Researcher: The target is a DinB-like domain-containing protein from Cytophagales: MDIQTDLISPLMHYHYSLDRYSDEQFAAKPSEEAWSLGQMYEHLYVATTFFFMANVKRCLEKRKGQEGGEMNDSGRKVLQYNSFPPIKLKVPEALQGPEPVARSRAEYRPLWEVMVRQVEVLAQEVGTDPGLYKTPNPTFGWLNAEEWLRVCGMHTRHHLRQQQEREAWLGL

The starting nanobody, numbered sequentially rather than by an antibody scheme, is: EVQLVESGGGLVQAGESLRLSCAASGSLSDFLLVGWYRQPPGKQREGVAAIDDDDITEYAESVKGRFAISKANAKNTVYLQMNSLRPEDTAVYYCKVEREDAGYWGQGTQVTVSS

Folding the sequences together gives this model.
């Protein structure tokens, strides 16, 4: 895994993009069912910090998991492809993530800086992890620390398409 | 589906304290994040405090140092201790639990802080 290309640079793209939006653009929604840019940022922040990096840390600290366990078929496929398949925004309600409550655009600048620094620190520690301790991912099965980082990168890059679609709707 | 029931709201004077509780019908350890939100009169819902399964907490800047989130996994309950209440803390307070694929809200409890 090339952590810089696959995860850090995509996260920094989101960070730098904050300066391209007005507060009104950041909050605008094309429909009741669609996410604003702000909701996309909240989703990425929560998922990266409290789901992906939390599980990387658990694997490194050998907590709330086990040695061993296998990925399911879906997990093996996305790791082999190194990306999530393209998905349309019309996901069944049972498969949608939680509805994010966006913060102000200005609040995300320091949050993103802290989050990216945490990702960088944990990724360095993953480089020395033997990969034996795993925690469960409800979609992909048992993942070790490196696999959690890889899926985090796929998740981040997957949402770049959603960001671009919203930017296009805004005329950006 | 997860049921969430908030309690502990009420009318208090500025400077007083309240403790909100949110009882969940499922195990709190099944959620990546548990939190409190509020909706002040005429305003949009905003985040107040959150706690994850590793007890890492976040707070809105306006409540930092005055509010404390905690949870009791054995009781499937999350708490919000609200100290030094101000009139601008007046709102309906909601708890929310989040999984990777879904989020669930409680019905809300009214907190009114008079000057």

Where do they meet?

Modeller: Every structure here is predicted, and every binding outcome is computed from those structures rather than measured. The binder's CDR1 leucines rest on the target's helical Val46, Phe50 and Phe51. CDR2 carboxylates pair with target Arg58, Arg63, Lys64 and Arg103. CDR3 reaches target loop residues Pro98, Glu99 and Thr139, while framework Tyr37 and Trp105 lie against target Val101.

Researcher: What does D52L/E58Y/E98Y/D101W do, across CDR2 and CDR3?

Modeller: Computed binding goes down sharply, with no reliable pose. The binder's original Glu58 hydrogen-bonds to target Tyr45 and pairs with Arg103. Tyrosine cannot keep that salt bridge, though any of the changes could be responsible.

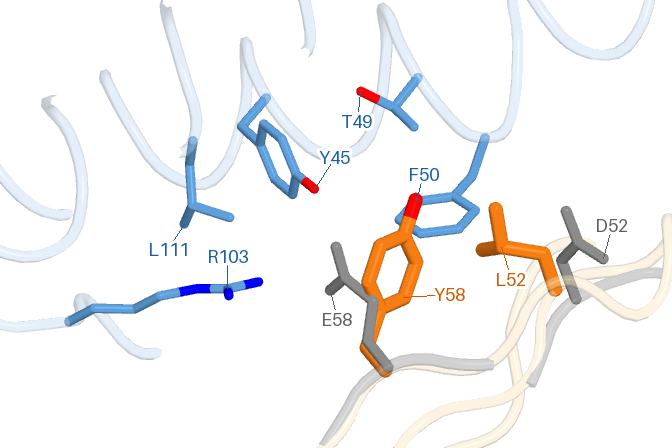
E58Y and D52L overlaid on the earlier pose near target Tyr45, Phe50 and Arg103, with old side chains gray, new ones orange and target residues blue. In every panel, a dashed line is a polar contact in that particular model; the text follows the consensus of the predictions, so the two can differ.

Researcher: And D52E/D101K?

Modeller: It scores far below the incumbent, and its placement is uncertain. Binder Asp52 sits against target Phe50, while Asp101 only grazes Leu95, Gln96 and Gly97. Either the longer glutamate or the charge reversal might interfere.

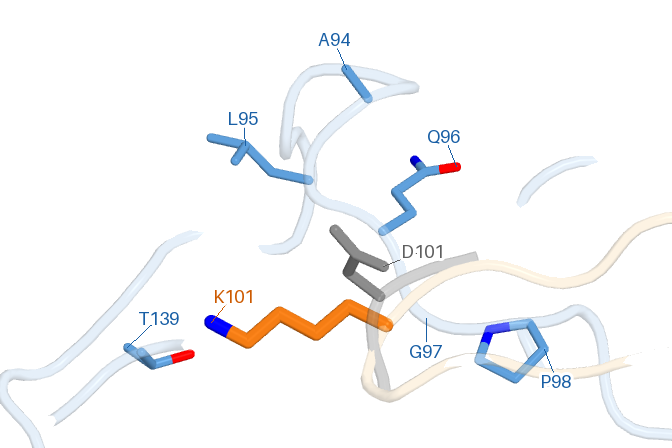
D101K overlaid on the earlier pose near target Leu95, Gln96 and Gly97.

Researcher: What about D53E/D54W in CDR2?

Modeller: Predicted binding is much weaker, without a dependable pose. Binder Asp53 pairs with target Lys64, and Asp54 with Arg58, Arg63 and Lys64. Tryptophan removes a negative charge facing this basic cluster, a plausible but unisolated cause.

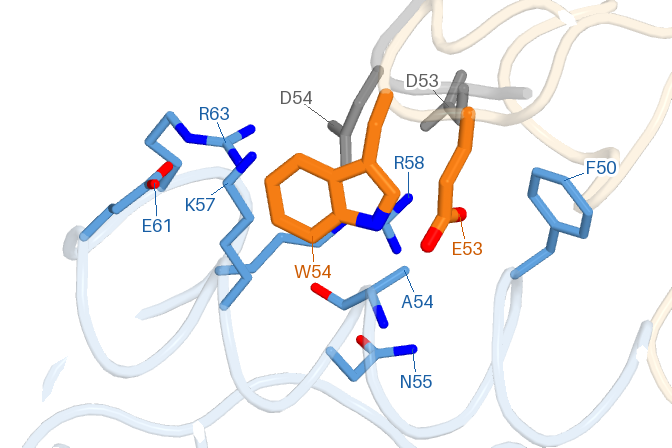
D54W and D53E overlaid on the earlier pose near target Arg58 and Arg63.

Researcher: How does R99F in CDR3 fare?

Modeller: It is computed to be strongly unfavorable. Binder Arg99 only brushes target Pro98; phenylalanine finds no lasting partner, and the binder shifts. So small a contact hardly explains the loss.

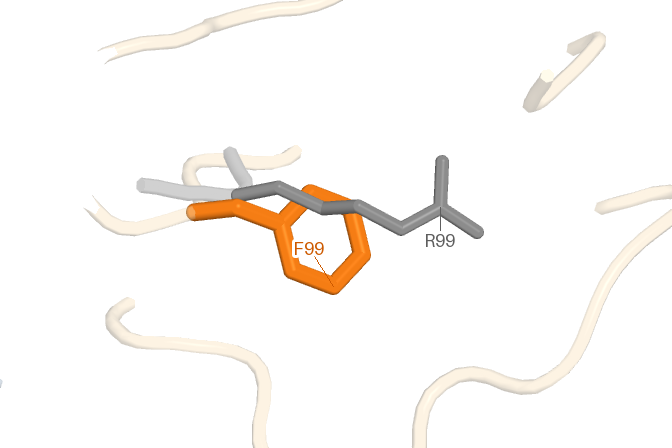
R99F, with no target residue close enough to draw.

Researcher: Take L32Q/L33A/E58Q/D101Q, spanning all three CDRs.

Modeller: Computed binding drops steeply, and no clear pose emerges. Binder Leu32 covers target Phe51, and Leu33 covers Val46 and Phe50. Making one polar and the other small probably costs hydrophobic packing, while Gln58 lacks the charge that pairs with target Arg103.

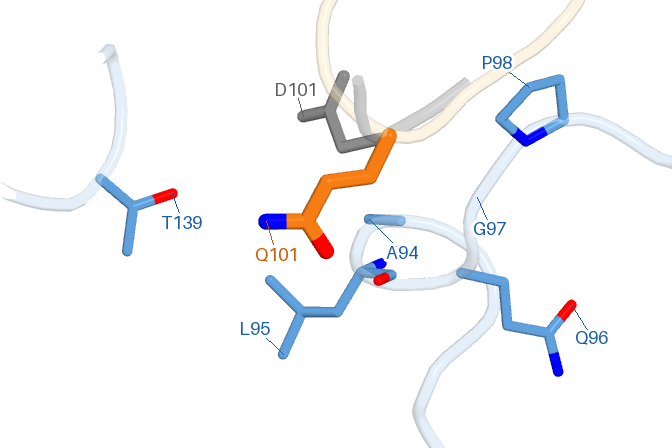
D101Q overlaid on the earlier pose near target Leu95, Gln96 and Gly97.

Researcher: What happens with L33M/D54Y/E100F/D101L?

Modeller: This variant scores far below the incumbent, with no trustworthy placement. It removes the charge of binder Asp54, along with CDR3's Glu100, which lies against target Phe51 and hydrogen-bonds to Thr139. Their separate effects are unknown.

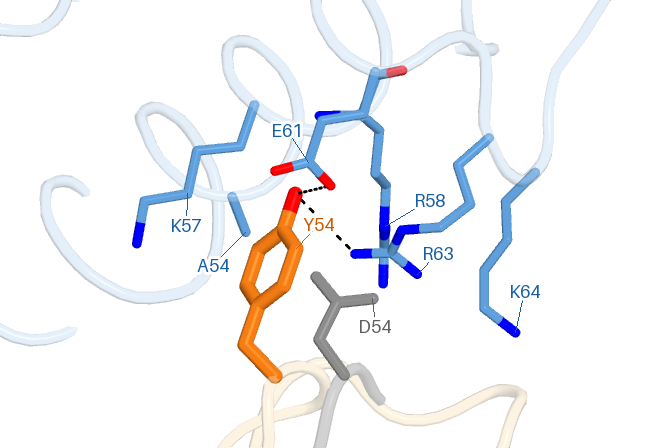
D54Y near target Arg58, Arg63 and Lys64.

Researcher: And A102P, in CDR3?

Modeller: Predicted binding is far weaker, and the pose becomes uncertain. Binder Ala102 merely skims target Gln96, Gly97 and Pro98. Proline restricts the backbone, so an altered loop shape seems likelier than lost packing.

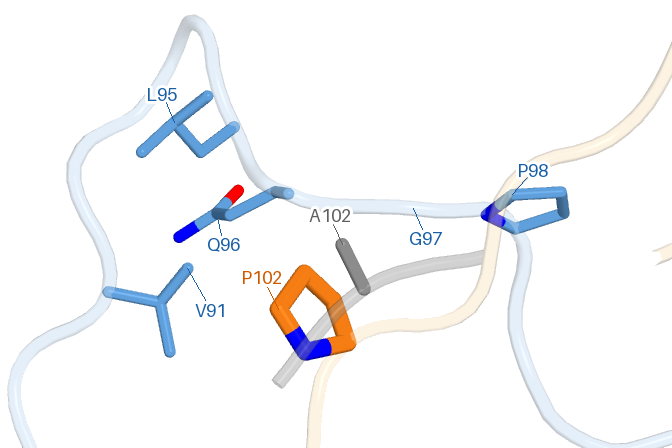
A102P near target Gln96, Gly97 and Pro98.

Researcher: What does L32Y do in CDR1?

Modeller: Computed binding goes up, making this the incumbent. Binder Leu32 rests on target Phe51, whereas tyrosine also reaches Val46 and Phe50. Its broad ring plausibly covers more of that hydrophobic surface.

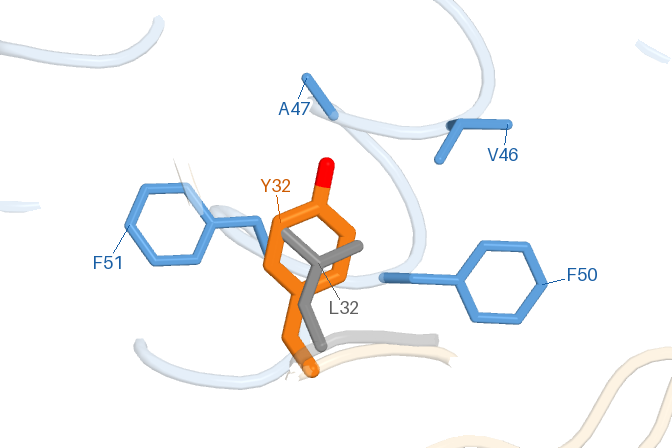
L32Y near target Val46, Phe50 and Phe51.

Researcher: With Tyr32 in place, what about D101L?

Modeller: The change is computed to be very unfavorable. Binder Asp101 now lies against target Pro92, and leucine meets Val91 instead. Binder Asp53 gains a salt bridge to target Arg58, and Glu100 a hydrogen bond to the Thr139 backbone, so the contacts leave the decline unexplained.

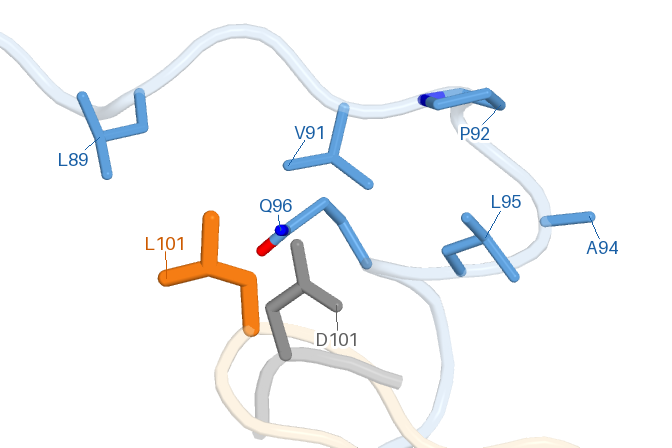
D101L near target Val91 and Pro92.

Researcher: How about Y32I/E98Q?

Modeller: It scores above the incumbent, and both changes carry forward. Binder Ile32 keeps target Phi-ring contact at Phe51 but gives up Val46 and Phe50. In CDR3, Glu98 has no stable partner by now, and Gln98 just brushes target Val46. Removing an unpaired charge may help, but neither change is isolated.

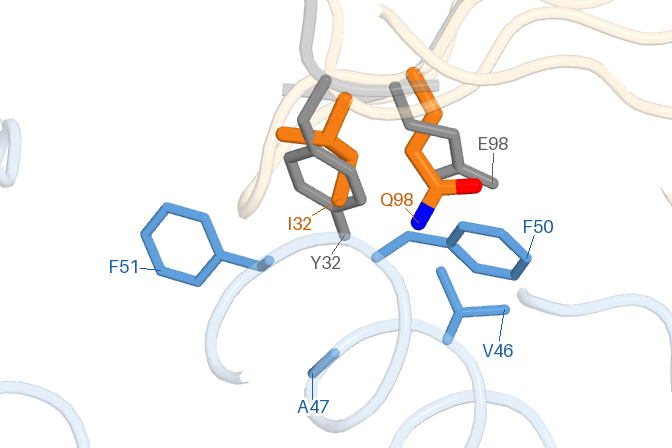
Y32I and E98Q near target Val46, Phe50 and Phe51.

Researcher: From there, I32V/A102K?

Modeller: Predicted binding is weaker. Binder Val32 touches target Phe50 as well as Phe51, and Lys102 grazes Leu95 where alanine has no steady partner. Touching more residues is no guarantee, and these contacts don't identify the cause.

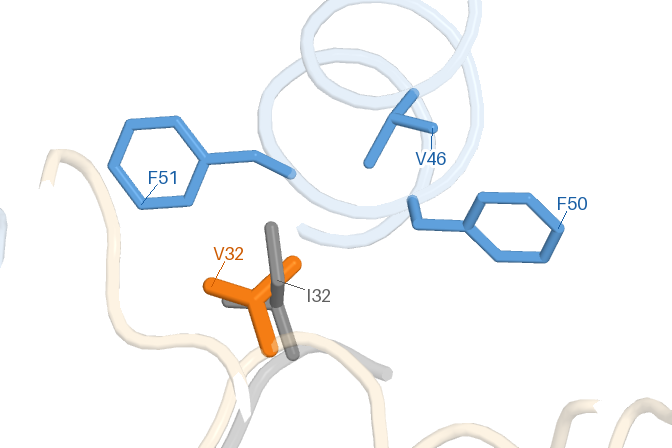
I32V near target Val46, Phe50 and Phe51.

Researcher: What of I32L/L33M/D101N/G103Y?

Modeller: Computed binding falls a long way, leaving no credible pose. Both CDR1 positions stay hydrophobic, and binder Asp101 has no steady contact to lose. Gly103 in CDR3 skims target Gln96, Gly97 and Pro98, so tyrosine might crowd that loop or restrict the binder's backbone.

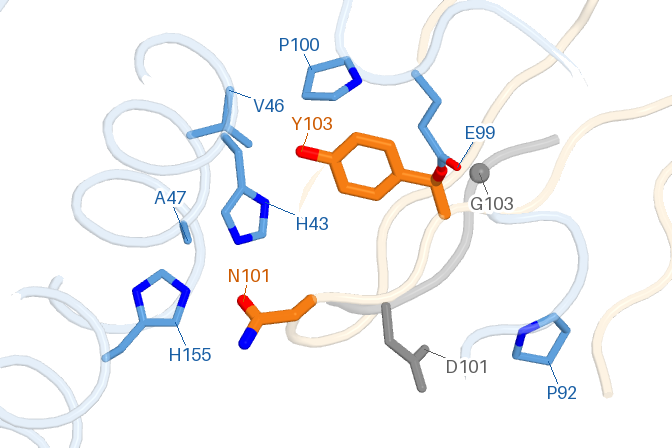
G103Y and D101N near target Val46, Pro92 and Glu99.

Researcher: And I32V/D53T/E58K/D101N?

Modeller: The set is computed to be highly unfavorable, with no settled placement. Binder Thr53 cannot form a salt bridge with target Lys64, and Lys58 puts a positive charge where glutamate pairs with target Arg103. Repulsion is a reasonable suspect, though not separable from the rest.

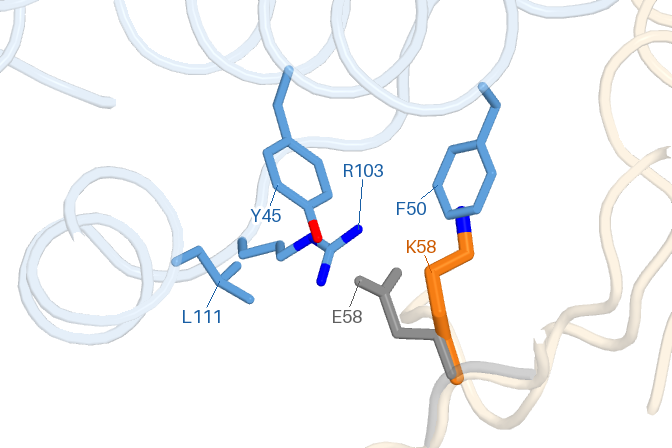
E58K overlaid on the earlier pose near target Tyr45, Phe50 and Arg103.

Researcher: What does D53N do alone?

Modeller: Predicted binding is essentially unchanged, so the incumbent keeps Asp53. Asparagine loses the salt bridge to target Lys64 but retains the backbone hydrogen bond, and binder Tyr104 gains contact with target Leu95. The charge at 53 therefore appears dispensable.

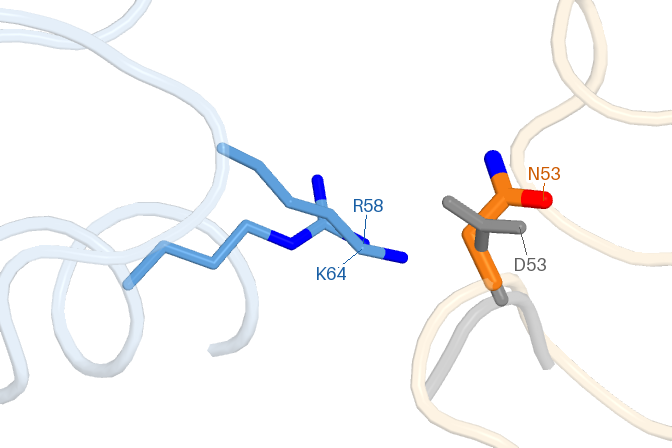
D53N near target Arg58 and Lys64.

Researcher: What about D52S/K96R/E100P/D101L, in CDR2 and CDR3?

Modeller: Computed binding goes up, and the whole set is kept. Binder Ser52 stays against target Phe50. Arg96 hydrogen-bonds to the target's Glu99 backbone, which lysine only brushes in the preceding incumbent. Pro100 keeps target Phe51 and adds Pro138, a nonpolar pairing suited to its ring, while Leu101 grazes Gly97, Pro138 and Thr139. The pose shifts, and binder Ile56 meets target Phe50. No single change earns the credit, and D101L is strongly unfavorable alone in an earlier background, so context seems to matter.

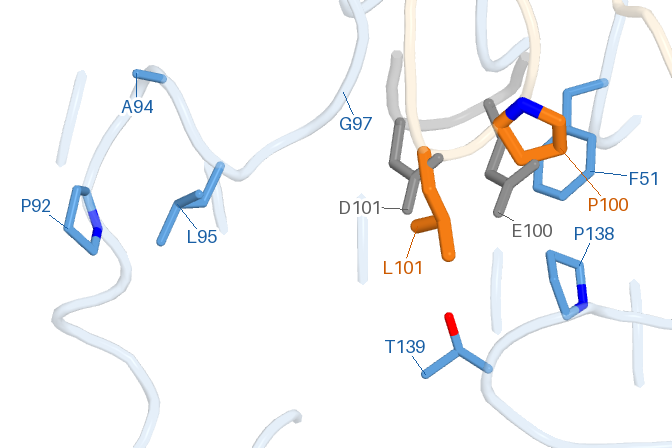
E100P and D101L near target Phe51, Gly97, Pro138 and Thr139.

Researcher: Which design is best overall?

Modeller: That variant, which differs from the start by L32I/D52S/K96R/E98Q/E100P/D101L. Its predicted binding is far stronger, and its modelled interface is confident. The sequence is: EVQLVESGGGLVQAGESLRLSCAASGSLSDFILVGWYRQPPGKQREGVAAISDDDITEYAESVKGRFAISKANAKNTVYLQMNSLRPEDTAVYYCRVQRPLAGYWGQGTQVTVSS

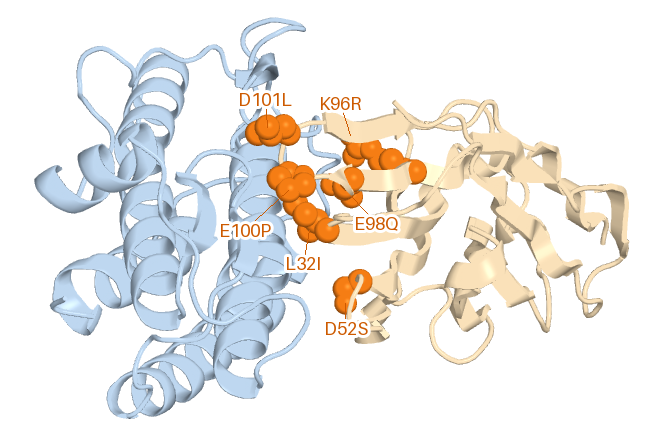
The final complex, with the target pale blue, the binder pale orange and side chains differing from the start as orange spheres.

Researcher: So what does this target want from a binder?

Modeller: The predictions favor hydrophobic cover for target Val46, Phe50 and Phe51, supplied by binder Ile32, Leu33, Ile56 and Pro100, with a small serine at 52. They favor carboxylates at binder 54, facing target Arg58, Arg63 and Lys64, and at 58, facing Tyr45 and Arg103. Every variant replacing either scores far lower, though always with other changes. Position 53 accepts neutral asparagine.

Along the target's loop, the best design places Arg96 by the Glu99 backbone, neutral Gln98 on Pro98, and framework Tyr37 and Trp105 on Val101. The predictions argue against phenylalanine at binder 99, proline at 102, and leucine at 101 without accompanying changes, so even lightly contacting CDR3 positions need care.